User: Which surface of the target does this antibody Fv cover? The target is a YolD-like family protein from Bacillaceae.

Target sequence: MLEHFYTIVKQWQEKNTLLRVSYSKKKVGQIVFSGRVLQVSENQQQLLIYNVDKKSVESIDVHAIDDMIPFEE

Starting design: VH: EVQLVQSGAEVKKPGESLKISCKGSGYNFNGGRIGWVRQMPGKGLEWMGLIIIDRSKTEYSPSFQGQVTISADKSITTAYLQWSSLKASDTAMYYCARWRWFPSGFEISWGQGTLVTVSS VL: DIVMTQTPLSSPVTLGQPASISCRSSQSVYSESLGNRLSWLQQRPGQPPRLLIYEASRRASGVPDRFSGSGAGTDFTLKISRVEAEDVGVYYCMQDRKYRSTFGGGTKVEIK

The predicted pose of the binder on its target:
């Protein structure tokens, strides 16, 4: 159920939680990076995540996410 | 398909070293985490610890801290559990498991287990 | 570490009758980052464990709806509404608040 997921994501966004994100990107394959949630898209199909490793913004399809690991601090 | 394939059964003597393996395939092994679980004969499950693969960050149960080493080799998508000096009380089945949290749920995928027997 | 206490140790059940398993944690398993961190596992004889329930009450993929979980905080229950022969095995609760997991002692479900 994605509503529970978005409740948690909103808390991450509010607290600027650092995450380790693993996802599948078309034509690239599997990607892992550290990031902070900037925004949930209006249609709730994508997360905008600041990629701390590359200093860029990623638009990530929520259904492509394989794992999300919040850092304890 | 996701698979965690563990190394084969081991028969060892007290004092010997041992390193058992867990090879992941069918998913982004390097972007995930692997936990290890012990099950002594006729007993329940005991969580030993985990590793966050790409960071090489380990967390151990207090009962296993200093007793084993958890590690991984990203180039061959393999996690390891290692003893420097085995005891008879280390006789058990050892499972590796992949934990993941994702938008539509939570999943634990298990290896087939590695039976370790330590006896004189 | 969070201690997980399961009762009963053994639950012999007549086929088609319900079973209920309790799990109590020594402290809350609620994570602000990830919600309730309580899972139920099933281990059939000779097999690795299998995830049944996560986040206290959510069924994992492919788990029949005769399995249900409830509870919050420190007290949790797994129910099997009608036990079938394939349900024989040992059931464990597990918490994974943060990265440090612990298991309950297990409950053996068997047909009497």
């Amino acid at each position: 159920m994605l509503e529970h997921f978005y409740t948690i994501v909103k808390q991450w966004q509010e607290k600027n939680t650092l995450l380790r994100v693993s996802y599948s990107k078309k034509k690239v394959g599997q990607i892992v990076f550290s990031g902070r949630v900037l925004q949930v898209s209006e249609n709730q199909q994508q997360l905008l995540i600041y990629n701390v490793d590359k200093k860029s913004v990623e638009s990530i399809d929520v259904h492509a996410i394989d794992d999300m690991i919040p850092f304890e601090e | 398909e996701v698979q965690l394939v563990q190394s084969g059964a081991e028969v060892k003597k007290p004092g010997e070293s041992l390193k058992i393996s867990c090879k992941g395939s069918g998913y982004n092994f390097n972007g995930g985490r692997i936990g290890w679980v012990r099950q002594m004969p006729g007993k329940g499950l005991e969580w030993m610890g985990l590793i966050i693969i790409d960071r090489s960050k380990t967390e151990y149960s207090p009962s296993f801290q200093g007793q084993v080493t958890i590690s991984a080799d990203k180039s061959i998508t393999t996690a390891y559990l290692q003893w420097s000096s085995l005891k008879a009380s280390d006789t058990a089945m050892y499972y590796c498991a992949r934990w993941r949290w994702f938008p539509s749920g939570f999943e634990i995928s298990w290896g087939q287990g590695t039976l370790v027997t330590v006896s004189s | 570490d969070i201690v997980m206490t399961q009762t009963p140790l053994s639950s012999p059940v007549t086929l088609g009758q319900p079973a209920s398993i309790s799990c109590r944690s020594s402290q809350s398993v609620y994570s602000e980052s990830l919600g309730n961190r309580l899972s139920w596992l099933q281990q059939r004889p000779g097999q690795p464990p299998r995830l049944l329930i996560y986040e206290a009450s959510r069924r994992a993929s492919g788990v029949p709806d005769r399995f249900s979980g409830s509870g919050a905080g420190t007290d949790f229950t797994l129910k099997i509404s009608r036990v079938e022969a394939e349900d024989v095995g040992v059931y464990y609760c597990m918490q994974d608040r943060k990265y440090r997991s612990t298991f309950g002692g297990g409950t053996k479900v068997e047909i009497k």

Advisor: It covers one face of the N-terminal helix, the neighbouring strands and an acidic tail. Every structure and outcome here is a computed prediction, and none has been measured. HC and LC mark the binder's heavy and light chains, and residues with neither label belong to the target. Numbering runs sequentially along each chain, with no antibody scheme.

In CDR-H3, HC W101 rests against F5, I8 and W12 of the helix while its backbone hydrogen-bonds to D67 and M68. HC R98 and HC R100 form salt bridges with D66. The other heavy-chain loops reach the strands around R20, S22 and Q30, and the light chain covers H4, W12, K15, P70 and E72.

User: Is predicted binding gained or reduced with HC F102R?

Advisor: Gained, in the prediction. The phenylalanine in CDR-H3 only grazes I65 and D66, whereas the arginine settles against D66. A positive side chain probably suits this acidic patch better than an aromatic ring, although no salt bridge appears. The gain comes despite the loss of hydrogen bonds from HC R55 to S34 and from HC R100 to the D66 backbone. This variant becomes the running best.

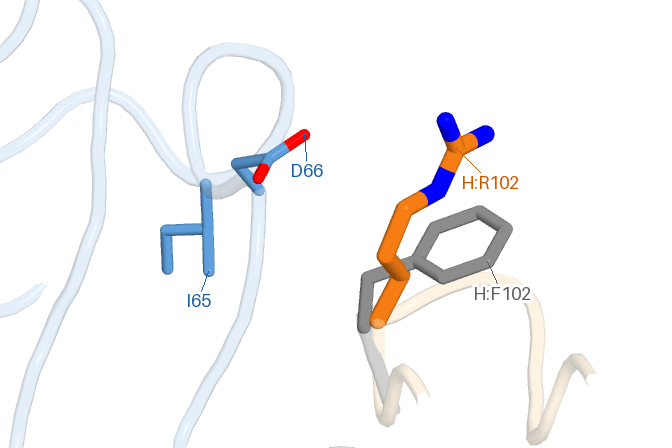
HC F102R beside I65 and D66, with the old side chain in gray, the new one in orange and target residues in blue. Here and below, any dashes link polar atoms that lie close in one sampled model; a bond that most other predictions lack is treated as absent in the text.

User: Describe how the variant with HC R102F and LC S33D is expected to bind compared with the running best.

Advisor: It is expected to bind far more weakly, so neither change is kept. The restored phenylalanine gives up the close contact with D66. In CDR-L1, LC S33 has a backbone hydrogen bond to W12 and lies against P70; the aspartate loses both and simply leans on W12. The drop seems larger than undoing the earlier gain would explain, which suggests that a carboxylate is also unwelcome beside these nonpolar rings.

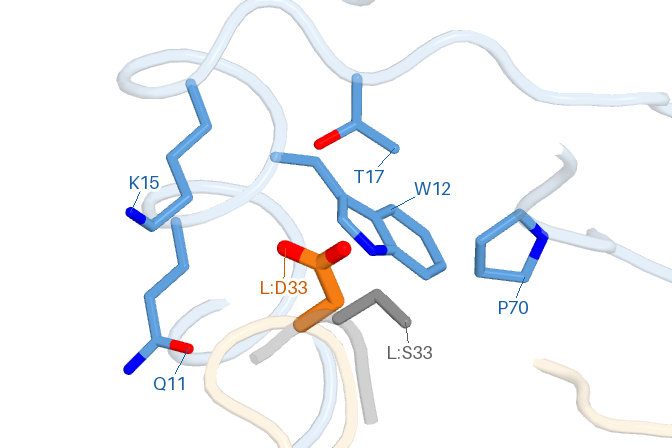
LC S33D with target residues Q11, W12, K15, T17 and P70.

User: Evaluate HC W99R: is it modelled as a better binder, a worse binder, or equivalent?

Advisor: A better binder, as modelled, and the new running best. Both side chains at this CDR-H3 position only brush D67, so direct contacts do not explain the gain. Elsewhere, HC W101 leaves F5, I8 and W12 for I69, while LC S31 and LC Y99 pick up contacts with E73. Extra positive charge near an acidic surface may help, or the loop may sit differently.

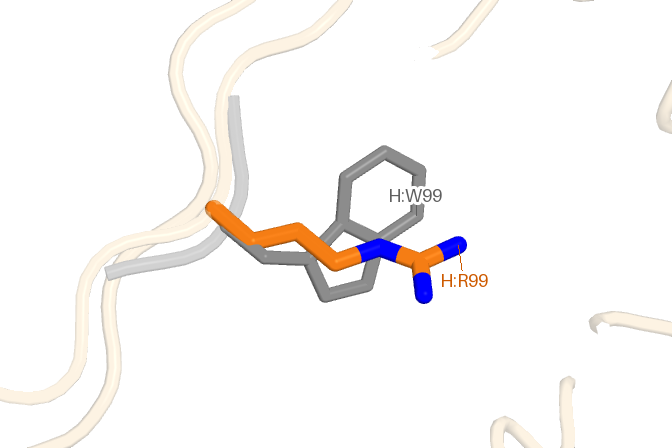
HC W99R, with no target residue near enough to be drawn.

User: State whether HC G32R is favourable or unfavourable for predicted binding.

Advisor: Neither; it is predicted to be neutral. The glycine in CDR-H1 hardly reaches D67. The arginine hydrogen-bonds to S22, and HC R102 draws closer to D66, but HC N28 loses its own bond to S22 and HC R98 its salt bridge to D67. This looks like an even trade, and the running best stands.

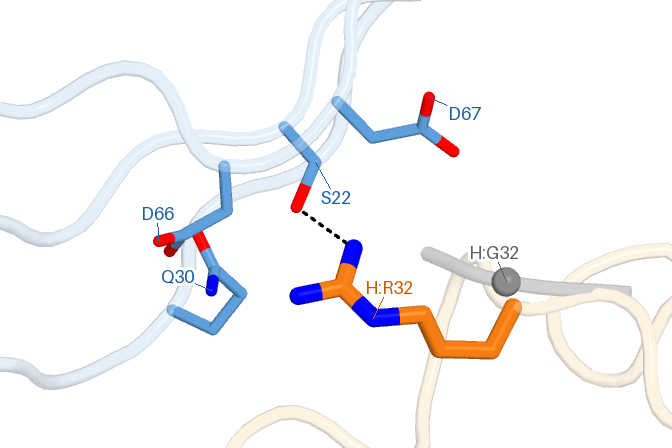
HC G32R with target residues S22, Q30, D66 and D67.

User: Does LC Y99N raise or lower computed binding?

Advisor: Neither; computed binding is about the same. The tyrosine in CDR-L3 hydrogen-bonds to the F71 backbone and lies along E72 and E73. The asparagine has just a hydrogen bond to the E73 backbone, so the polar tail apparently does not need a ring here. The change is not carried forward.

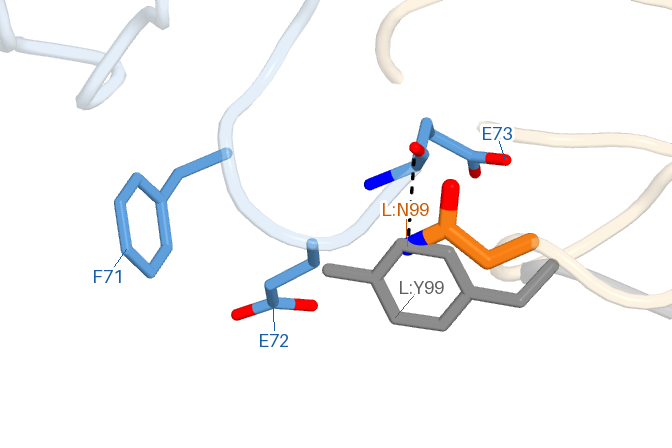
LC Y99N with target residues F71, E72 and E73.

User: How is the HC D54E variant predicted to bind, next to the running best?

Advisor: About as tightly, by the prediction. The aspartate in CDR-H2 forms a salt bridge with R20 and touches V32. The longer glutamate keeps the bridge and rests on R20 in place of V32. Either acid seems able to supply the charge pair, and the aspartate stays.

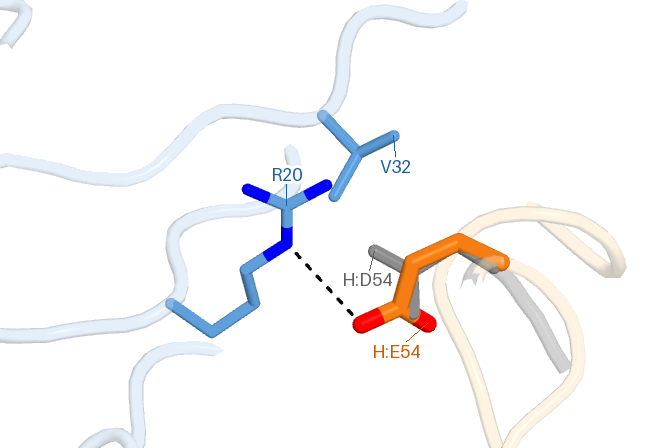
HC D54E with target residues R20 and V32.

User: Does LC S33N make a better, worse or equivalent binder in the prediction?

Advisor: It is predicted to be equivalent. The asparagine preserves the serine's backbone hydrogen bond to W12 and its contact with P70, adding packing against W12 and a hydrogen bond to T17. LC E32 gains a backbone hydrogen bond to K15, while HC R98 loses its bridge to D67. A neutral polar residue seems to fit here, but the added contacts bring no net gain, and the serine is retained.

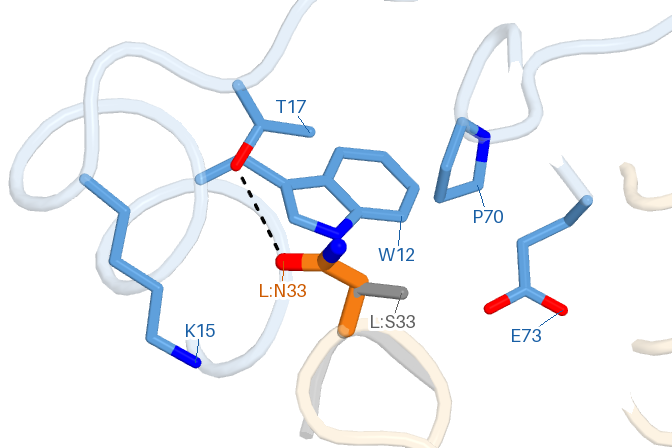
LC S33N with target residues W12, K15, T17, P70 and E73.

User: Is HC Y27K together with LC L34K favourable or unfavourable for modelled binding?

Advisor: Strongly unfavourable, as modelled, and both are dropped. In CDR-H1, HC Y27 only skims Q30 and D66, and its replacement skims S24 and Q30. In CDR-L1, LC L34 nestles against I69, P70 and E73, of which the lysine keeps only P70. Other contacts shuffle: HC N28 loses S22, and HC R33 takes over D67 from HC R98. Putting a charge on a largely nonpolar patch is a plausible cause, but the two changes cannot be separated.

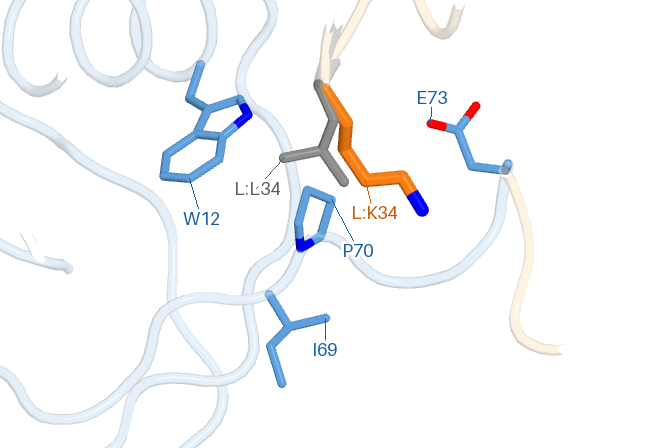
LC L34K with target residues W12, I69, P70 and E73.

User: Is binding expected to be gained or reduced with HC R55M and LC S31K?

Advisor: Reduced, in the prediction, so the running best holds. In CDR-H2, the methionine stays against F71 but lacks the arginine's hydrogen bond to that residue's backbone. In CDR-L1, the lysine swaps the serine's hydrogen bond to E73 for a salt bridge with E72, and nearby LC S33 lets go of W12 and P70. These losses may outweigh the new bridge, though either change could be responsible.

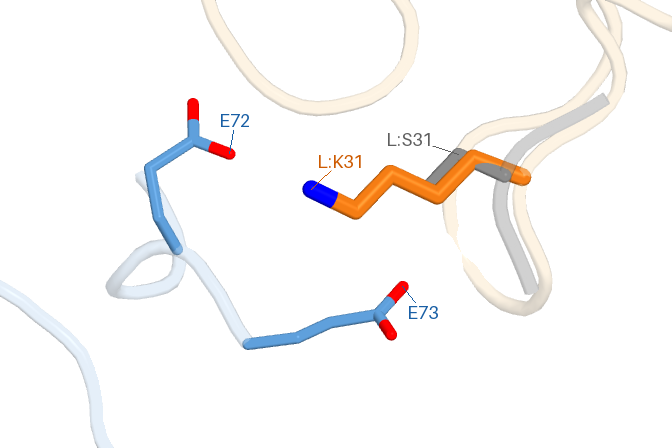
LC S31K with target residues E72 and E73.

User: Describe the computed binding of the variant with LC E55N and LC R58S against the running best.

Advisor: It is computed to bind much as the running best does. In CDR-L2, LC E55 hydrogen-bonds to H4 and LC R58 lies against it. Neither replacement holds a lasting contact with the target, and the bridge from HC R98 to D67 also goes. The H4 contacts therefore seem to contribute little. The changes are not adopted.

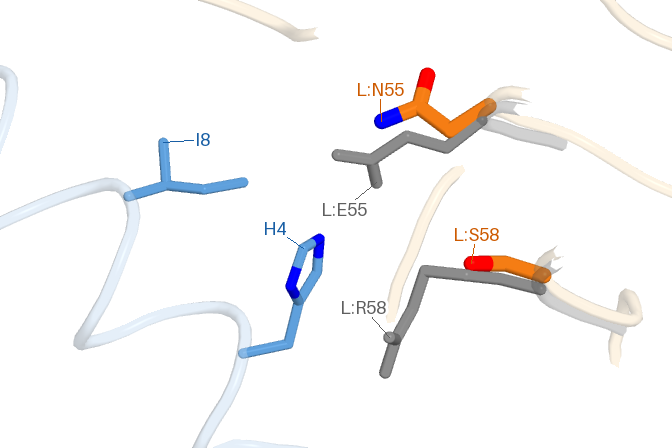
LC E55N and LC R58S with target residues H4 and I8.

User: Evaluate HC R102F on its own: better, worse or equivalent?

Advisor: A worse binder, by the prediction, so the arginine stays. In the running best it has only glancing contact with I65 and D66, and the phenylalanine is similarly loose beside those two and F5. Elsewhere, HC R98 loses D67, LC S31 loses E73, and HC R55 comes near the like-charged R20. The arginine's advantage may thus lie more in charge than in snug packing.

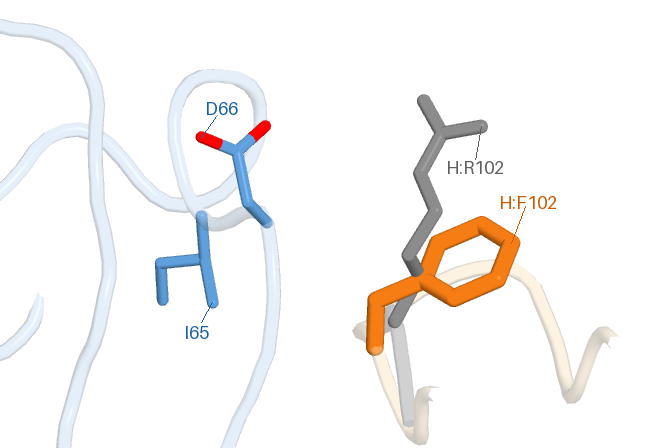
HC R102F with target residues I65 and D66.

User: State whether HC Y27F is expected to favour or disfavour binding.

Advisor: Neither; it looks neutral in the prediction. Both rings sit at the fringe of Q30 and D66, so the hydroxyl appears dispensable. HC W101 moves from I69 back to F5 and I8 with no evident net effect. The running best keeps its tyrosine.

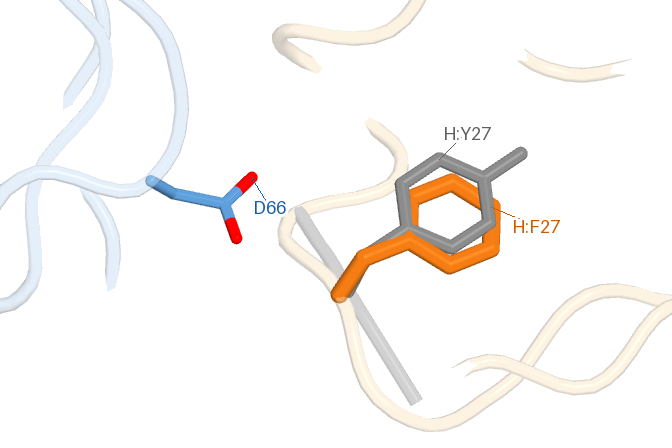
HC Y27F with target residue D66.

User: Is modelled binding gained or reduced with HC R33G and HC R98L?

Advisor: Neither; modelled binding is essentially unchanged. HC R33 in CDR-H1 gives up a hydrogen bond to the E73 backbone, and HC R98 in CDR-H3 gives up salt bridges to D66 and D67. Neither new residue engages the target steadily. The contacts do not explain why this costs so little, though the remaining CDR-H3 arginines may supply enough charge. The running best is unaltered.

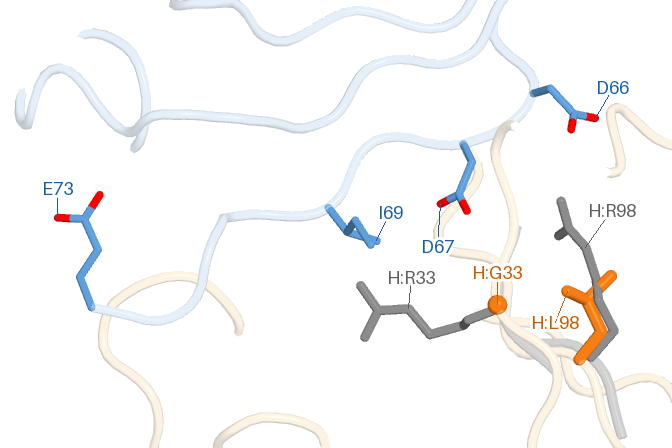
HC R98L and HC R33G with target residues D66, D67, I69 and E73.

User: How does the variant with HC R55Y and LC S31E compare with the running best?

Advisor: It is predicted to bind more weakly and is set aside. The tyrosine lies against F71 without the arginine's hydrogen bond to the backbone. The glutamate loses the serine's bond to E73, perhaps repelled by the acidic tail, and LC S33 again parts from W12 and P70. Both variants altering this pair of positions share those losses despite opposite charges at LC position 31, so charge there is unlikely to be the whole explanation. Neither isolates one position.

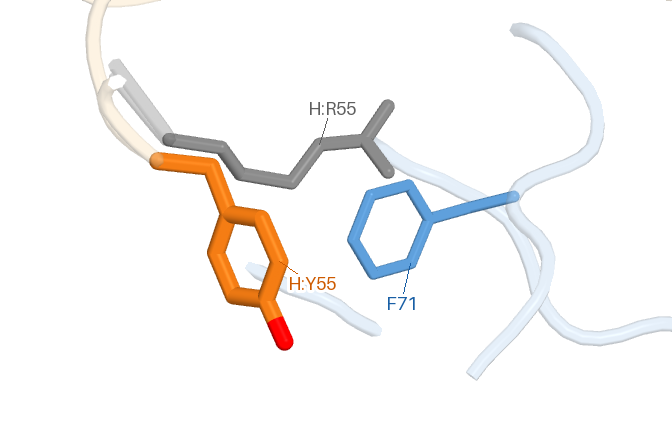
HC R55Y with target residue F71.

User: Evaluate HC P103A with HC S104E: better, worse or equivalent?

Advisor: A better binder, as computed, and the new running best. In CDR-H3, the proline contacts F5, V62 and I65, while the alanine keeps only F5. The serine scarcely reaches L2, but the glutamate hydrogen-bonds to H63. HC W101 returns from I69 to F5 and I8, HC R33 meets I69, and HC R98 loses D67. The new hydrogen bond may help, as may freeing the loop from proline's constraint, but the credit belongs to the pair.

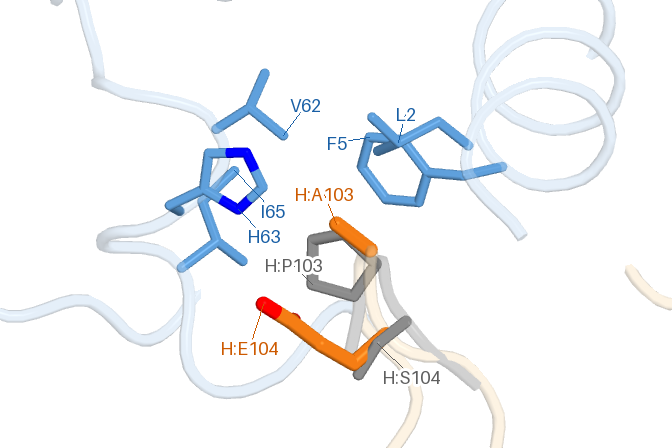
HC P103A and HC S104E with target residues L2, F5, V62, H63 and I65.

User: Which design is best overall, and what does this target want from a binder?

Advisor: The best carries HC W99R, HC F102R, HC P103A and HC S104E, all in CDR-H3. It is predicted to bind far better than the start, with a confidently modelled interface.

Final design: VH: EVQLVQSGAEVKKPGESLKISCKGSGYNFNGGRIGWVRQMPGKGLEWMGLIIIDRSKTEYSPSFQGQVTISADKSITTAYLQWSSLKASDTAMYYCARRRWRAEGFEISWGQGTLVTVSS VL: DIVMTQTPLSSPVTLGQPASISCRSSQSVYSESLGNRLSWLQQRPGQPPRLLIYEASRRASGVPDRFSGSGAGTDFTLKISRVEAEDVGVYYCMQDRKYRSTFGGGTKVEIK

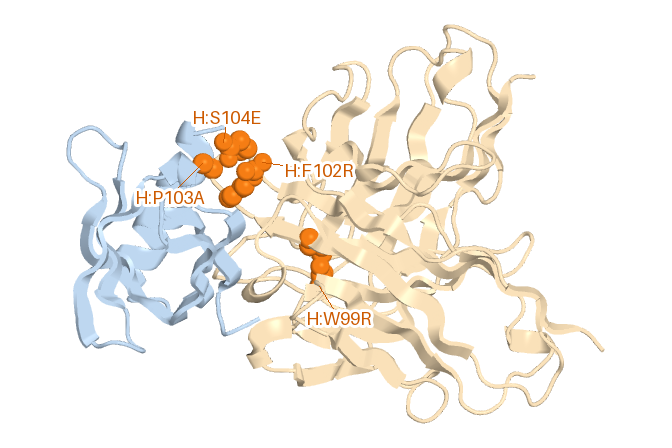
The whole final complex, with the target in pale blue, the binder in pale orange and side chains that differ from the start as orange spheres.

The predictions favour a positively charged CDR-H3 beside D66 and D67, with arginine preferred over the original aromatics at HC positions 99 and 102. HC R100 pairs with D66, and HC W101 lies on F5, I8 and W12 while bonding to the strand through its backbone; both look central, though no variant alters them. Alanine and glutamate together are favoured at HC positions 103 and 104, facing F5 and H63.

Around that core, the predictions favour keeping a neutral polar residue at LC position 33 and accept either acid at HC position 54, opposite R20. On the less certain evidence of paired changes, they also favour retaining the nonpolar LC L34 and the hydrogen-bonding LC S31 and HC R55. The H4 contacts, the ring of LC Y99 and the side chains of HC R33 and HC R98 appear more expendable. The main things to avoid are phenylalanine at HC position 102 and new charges at LC positions 31, 33 and 34: every variant that includes such a charge loses contacts around W12 or P70 and is predicted to bind more weakly.